# Substitutions in a minibinder designed against acylphosphatase

The starting design was a 65-residue minibinder with three helices, set against a helix of acylphosphatase and the loops around it. None of the binders described here was made or assayed; all structures and outcomes were computed.

Target sequence: MEEWLRSDDRHRDSGDGGETIHPRHIRIHARVFGRVQGVGFRYSAVRVAKRVQVTGWVRNERDGSVTVEAQGSDQAIGALERWLGEGPSWAHVDNIEIERIRPRKERDFVVR

Starting binder sequence: MRGEANFSPEARRNVEGLTEAELREALADFDRRADEQGLRSAADQERLFDEVMREHLERARARRQ

The binder's second helix supplied much of the interface. Its L23 and L27 lay against target W90, with L27 also reaching target V39, while its D31 and D35 formed salt bridges with target R42. Binder F7, F30 and F49 gathered around target Y43. From the third helix, Q45 rested on target V111 and E46 paired with target R47. Each variant was built from, and compared with, the best design up to that point, called the current lead.

## R2→F

Binder R2, in the N-terminal loop, only grazed target E86. With phenylalanine installed, the binder was predicted to be about equivalent, and the starting design remained the lead. F2 lay against target W83, and binder N6 gained contact with target S44, but these additions brought no evident benefit.

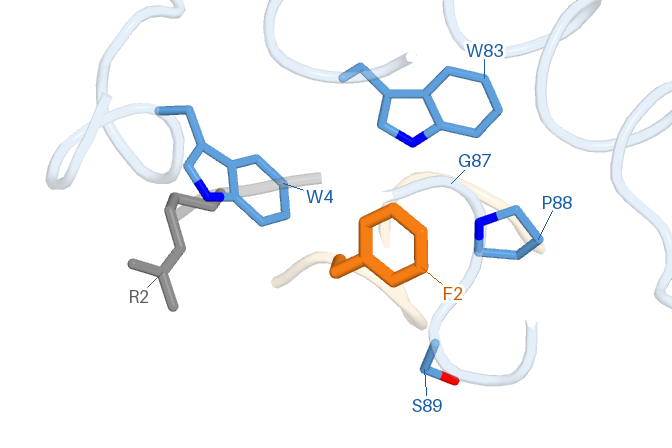
R2→F near target W83 and S89, with the old binder laid onto the new pose, the old side chain gray, the new one orange and target residues blue. These views use one predicted model apiece and draw its polar contacts as dashes; the text goes by what most predictions agree on, which may be fewer bonds.

## D31→W

Binder D31, in helix 2, hydrogen-bonded to the backbone of target G38 and V39 and formed a salt bridge with target R42. Tryptophan here appeared highly unfavorable to predicted binding. The variant could not be placed on the target with confidence. A bulky, uncharged ring probably could neither fit this polar site nor replace the carboxylate's bonds.

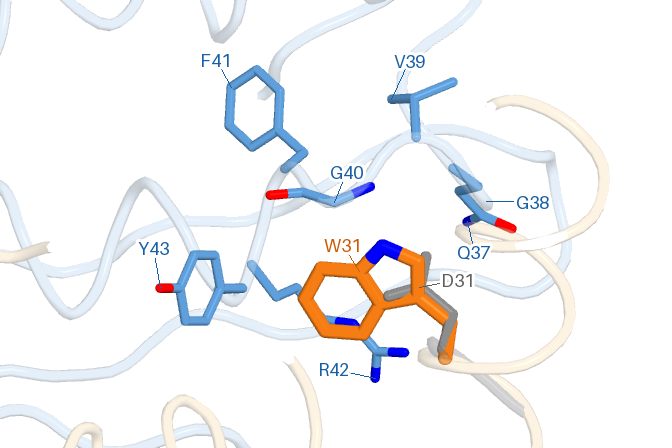
D31→W laid onto the earlier design's pose, beside target G38, V39 and R42.

## Q45→M

Binder Q45, in helix 3, rested against target V111. Versus the current lead, the methionine variant was predicted to be much the stronger binder, and it became the new lead. M45 touched both target V111 and R42. Elsewhere, the backbones of binder S8 and D31 gained hydrogen bonds to target Y43 and R42, respectively, and binder E46 gained a salt bridge with target K50. A flexible, nonpolar side chain likely suited the valine and the arginine's hydrocarbon stem better than an amide did.

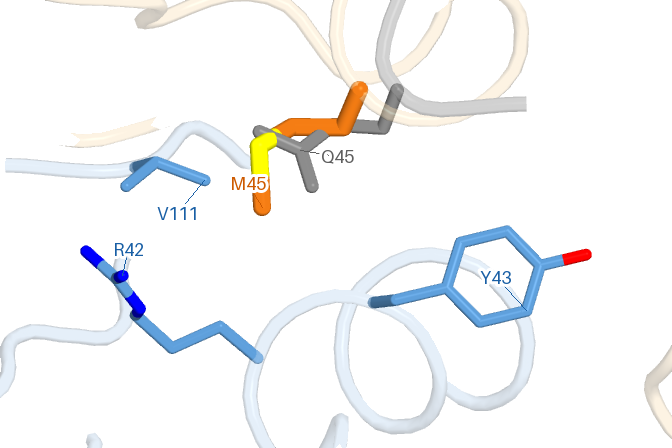
Q45→M with target R42, Y43 and V111.

## M45→R

Binder M45, lying against target R42 and V111, was next replaced by arginine. The resulting binder fell far short of the current lead in modelled binding, so methionine stayed. No reliable bound arrangement emerged. A positive charge beside target R42, at a site that seemed to prefer nonpolar contact, was a plausible cause.

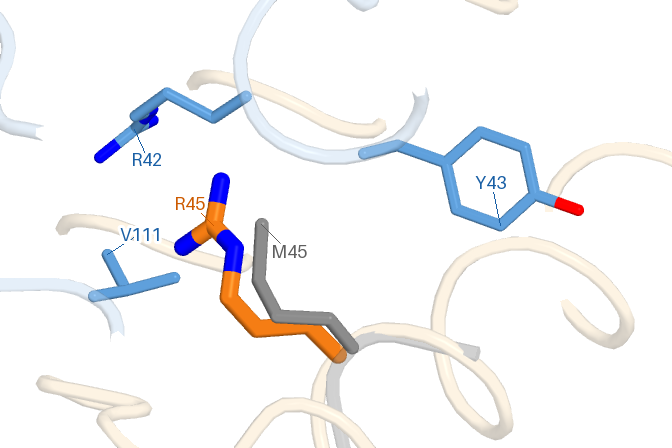
M45→R laid onto the earlier design's pose, with target R42, Y43 and V111.

## D35→L

Binder D35, one helical turn beyond D31, shared in the ionic pairing with target R42. The computed effect of leucine on binding was strongly unfavorable. L35 made no consistent contact with the target, which suggested that this position contributed through its negative charge.

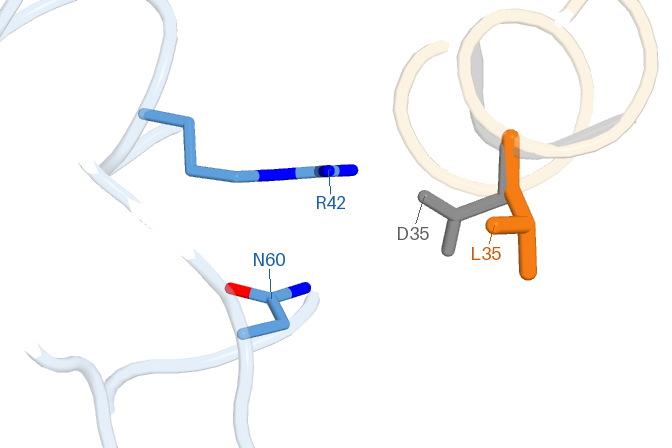
D35→L with target R42 and N60.

## L23→V

Binder L23, in helix 2, sat against target W90. With valine installed, the design was predicted to be a better binder, and it became the lead, carrying M45 forward. V23 still touched target W90, which gained a hydrogen bond from binder E20. Binder M1 also reached target S89, and binder N6 reached target V48. The shorter side chain may have let neighboring residues settle around the tryptophan while preserving nonpolar contact.

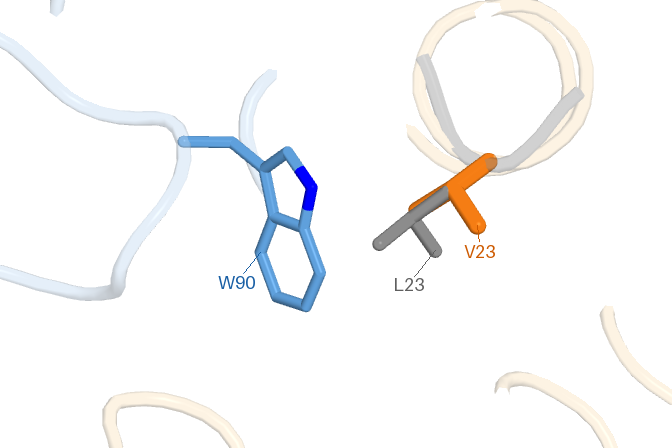
L23→V beside target W90.

## L27→Q

Binder L27, in helix 2, spanned target V39 and W90. Glutamine, when placed in the current lead, appeared very unfavorable to predicted binding. Q27 kept both contacts and added a hydrogen bond to the backbone of target V39, but binder E20 lost its bond to target W90. The new bond probably did not repay the cost of burying a polar amide between hydrophobic side chains.

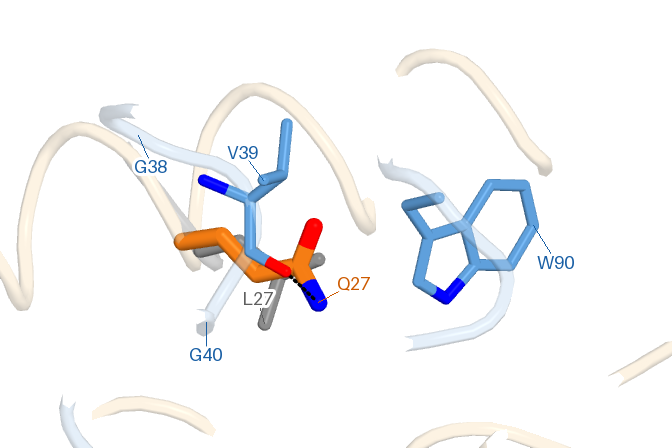
L27→Q with target V39 and W90.

## D31→Q

In the current lead, binder D31 bonded to the backbone of target G38 and to target N60, and held target R42 through a salt bridge and a hydrogen bond. Against that lead, the glutamine variant was expected to be much the weaker binder. Q31 kept the bonds to target G38 and N60 but lost those to R42, and binder A28 lost its backbone bond with target G38. As with tryptophan, removing the charge was a likely cause.

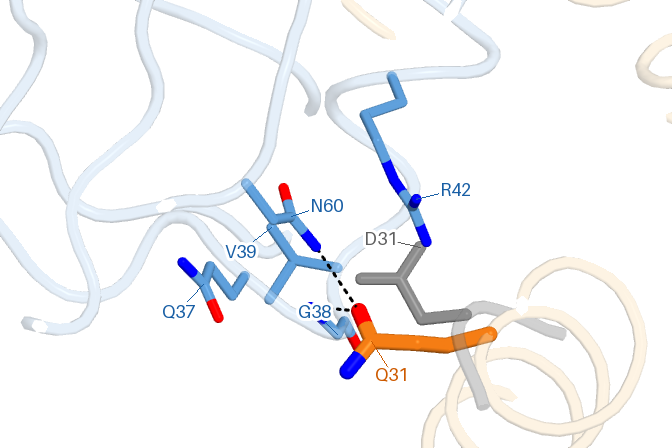
D31→Q with target G38, R42 and N60.

## R24→M

Binder R24, in helix 2, leaned on target W90. The binder carrying methionine roughly matched the current lead in predicted binding and was not carried forward. M24 only brushed target R35, G38 and W90, so the arginine's contact with the tryptophan seemed to bring little net benefit.

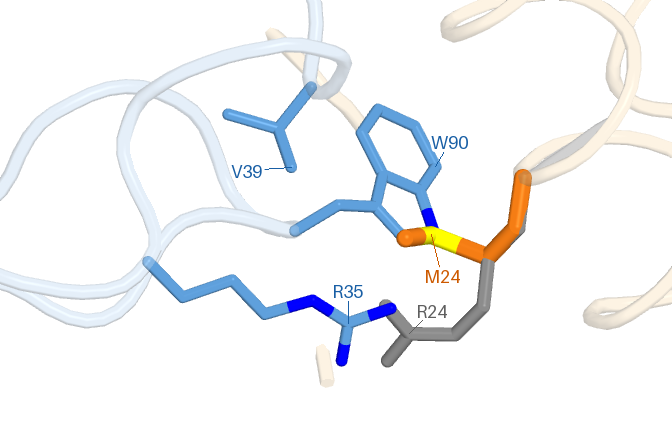
R24→M with target R35, V39 and W90.

## N6→I

Binder N6, in the N-terminal loop, touched target V48 and hydrogen-bonded to target R51, while its backbone bonded to target R47. The computed effect of isoleucine on binding was unfavorable. I6 kept the backbone bond and lay against all three residues, but the hydrogen bond to target R51 disappeared, as did that between binder E20 and target W90. New contacts from binder A5 and F7 apparently did not make up for these polar interactions.

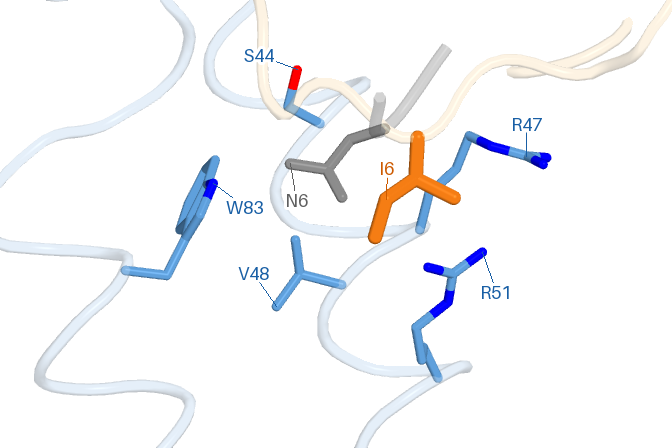
N6→I with target R47, V48 and R51.

## S8→L

Binder S8, in the same loop, hydrogen-bonded through its backbone to target Y43. With leucine installed, the binder was predicted to be far inferior. It shifted on the target, leaving L8 in only marginal contact with target S44 and costing binder N6 its contacts with target R47 and V48. Since the original bond came from the backbone, serine may have mattered by supporting the loop's shape.

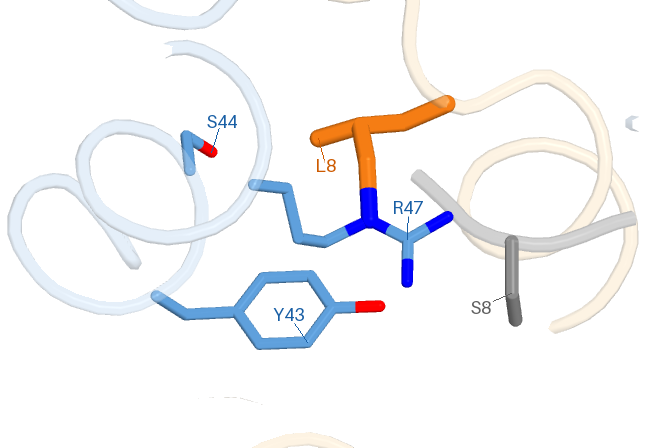
S8→L near target Y43, S44 and R47, with the old binder laid onto the new pose.

## F49→W

Binder F49, in helix 3, lay against target Y43. Tryptophan in its place appeared strongly unfavorable to modelled binding. W49 still met target Y43, now joined by binder M45, but the hydrogen bonds from binder N6 to target R47 and from binder E20 to target W90 were lost. The larger ring may have disturbed the fit elsewhere.

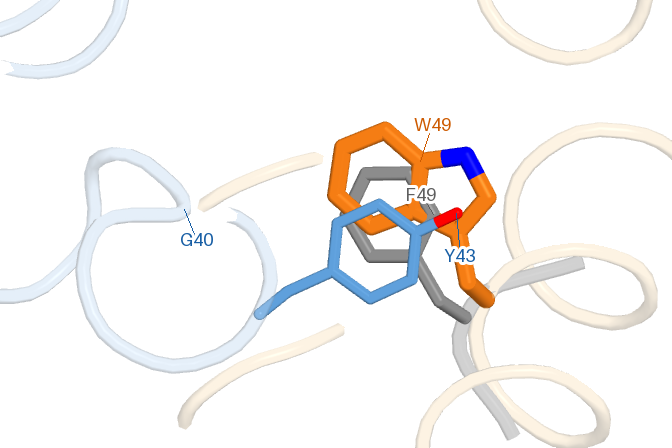
F49→W with target G40 and Y43.

## F49→Y

Tyrosine added only a hydroxyl to binder F49, the ring resting on target Y43. Versus the current lead, this variant was predicted to bind far more weakly. Y49 kept the contact and binder M45 again reached target Y43, while binder E20 lost its bond to target W90. These changes did not readily explain so large an effect, although both replacements suggested little tolerance for added bulk or polarity.

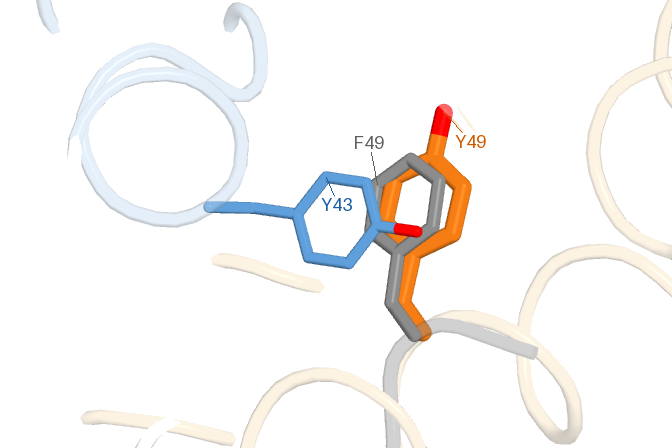
F49→Y beside target Y43.

## D35→L, repeated

Leucine again replaced binder D35, the salt-bridge partner of target R42, this time in the lead containing V23. The variant greatly underperformed the current lead in predicted binding. L35 found no lasting partner, and the backbone bond between binder A28 and target G38 was lost. Agreement across the two backgrounds strengthened the case for an acidic residue here.

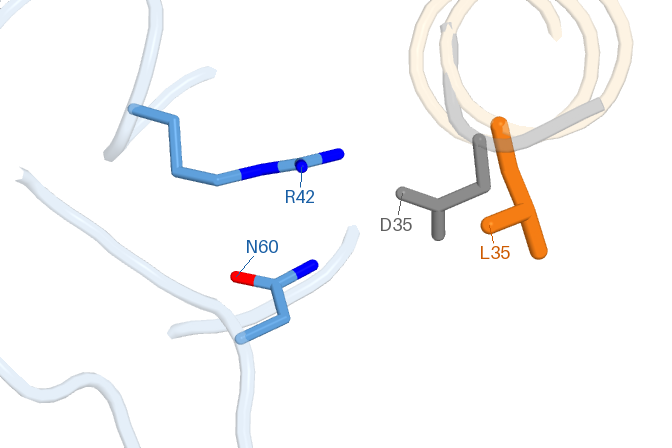
D35→L with target R42 and N60.

## F30→V

Binder F30, in helix 2, was another of the rings around target Y43. The computed effect of valine on binding was negligible, and the lead was unchanged. V30 did not consistently reach the target, but binder M45 exchanged its contact with target R42 for one with Y43, and binder A42 met target V46. This rearrangement may have compensated for the missing ring.

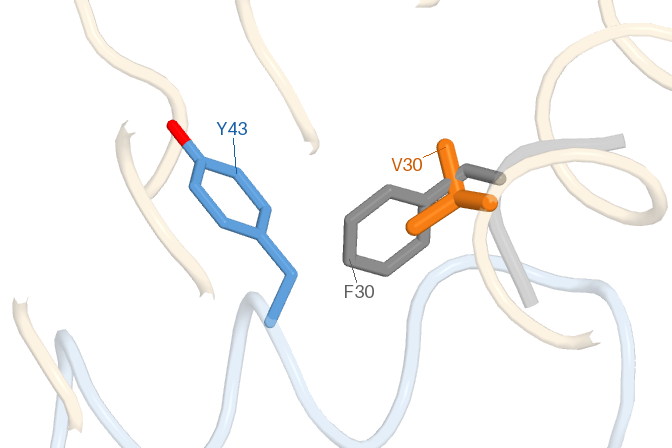
F30→V with target Y43.

## R40→S

Binder R40, in the loop between helices 2 and 3, formed a backbone-to-backbone hydrogen bond with target V111. With serine installed, the binder was predicted to be about equivalent, and R40 was retained. S40 preserved that bond and added another to the backbone of target V111, while binder M1 lost contact with target S89. The main chain seemed to provide the useful interaction here.

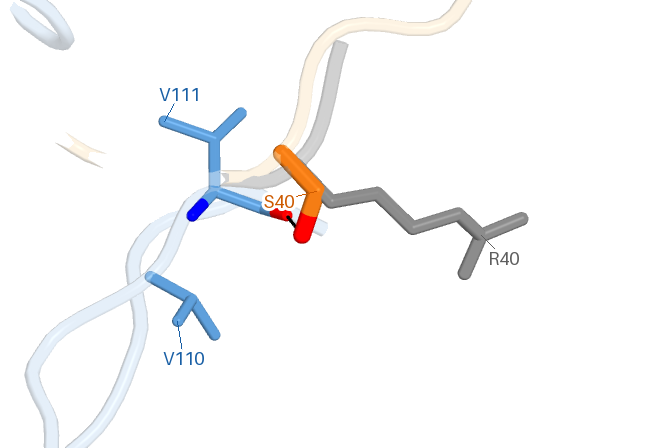
R40→S with target V110 and V111.

## S8→E

Binder S8, whose backbone bonded to target Y43, was changed to glutamate. In the current lead, this substitution appeared highly unfavorable to predicted binding. The binder moved, E8 had no stable target contact, and binder N6 again lost its hold on target R47 and V48. That a charged and a nonpolar replacement behaved alike pointed to a need for serine's small size or its hydroxyl.

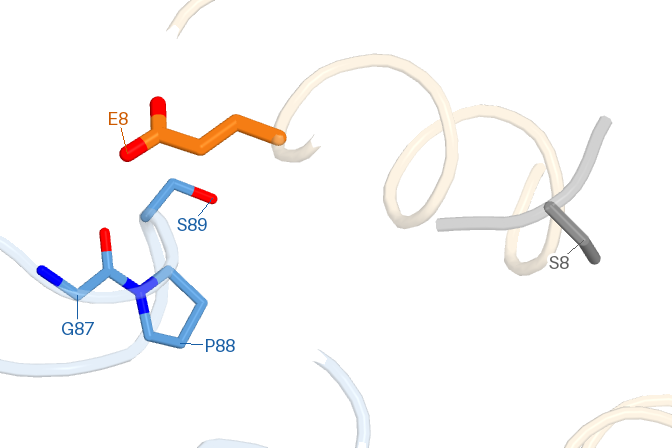
S8→E with target G87, P88 and S89, with the old binder laid onto the new pose.

## N6→L

Leucine replaced binder N6, which contacted target R47, V48 and R51. Relative to the current lead, the variant was expected to be the weaker binder. L6 retained the backbone bond to target R47 and the contact with V48, but not the hydrogen bond to R51. Binder S8 and E20 also lost their bonds to target Y43 and W90. As with isoleucine, a hydrocarbon probably could not stand in for the amide.

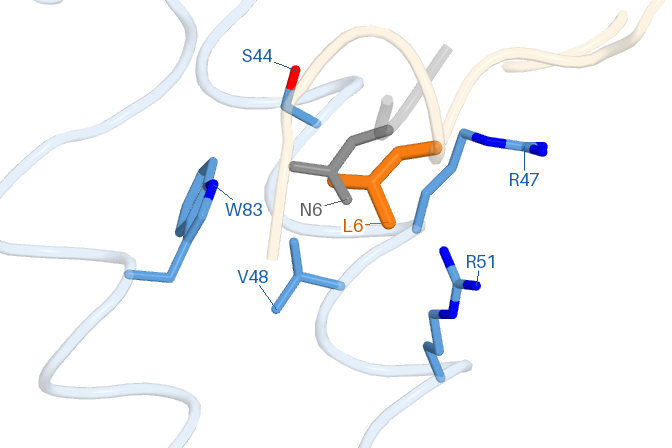
N6→L with target R47, V48 and R51.

## R40→E

Glutamate reversed the charge of binder R40, whose backbone paired with that of target V111. The binder carrying it approximately matched the current lead in modelled binding and was not adopted. The backbone bond persisted, although binder M1 again left target S89. Similar results for positive, neutral and negative side chains implied that charge mattered little here.

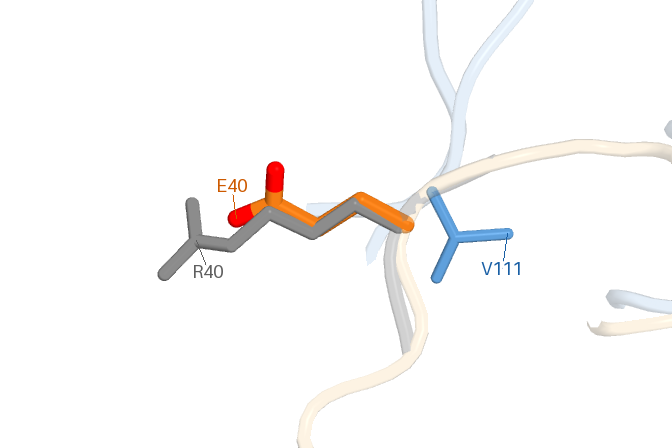
R40→E beside target V111.

## The final design and the target's preferences

The best design overall was Q45→M + L23→V. It was predicted to bind far better than the starting design, and its interface was modelled with confidence.

Final binder sequence: MRGEANFSPEARRNVEGLTEAEVREALADFDRRADEQGLRSAADMERLFDEVMREHLERARARRQ

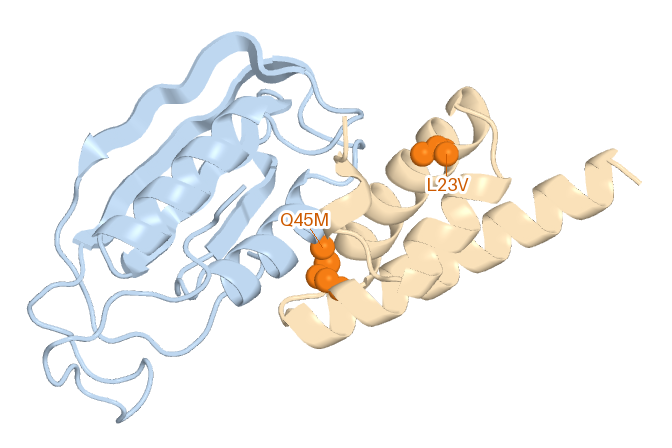
The whole final complex, with the target pale blue, the binder pale orange and the side chains from Q45→M + L23→V as orange spheres.

The predictions favored acidic side chains at binder positions 31 and 35, facing target R42, flanked by well-fitted nonpolar ones: methionine at 45 against target V111, leucine at 27 across target V39 and W90, valine at 23 on target W90, and phenylalanine at 49 on target Y43. In the binder's N-terminal loop, they favored serine at 8 and an asparagine at 6 able to hydrogen-bond to target R51. Binder F7, touching target Y43 and W90, and binder E46, paired with target R47 and K50, were also part of the interface but were never varied. Binder positions 2, 24, 30 and 40 tolerated the substitutions tried.

For a binder to this site, the predictions argued against removing either aspartate, placing polar or charged groups at 27 or 45, enlarging the side chains at 8 or 49, and making position 6 hydrophobic.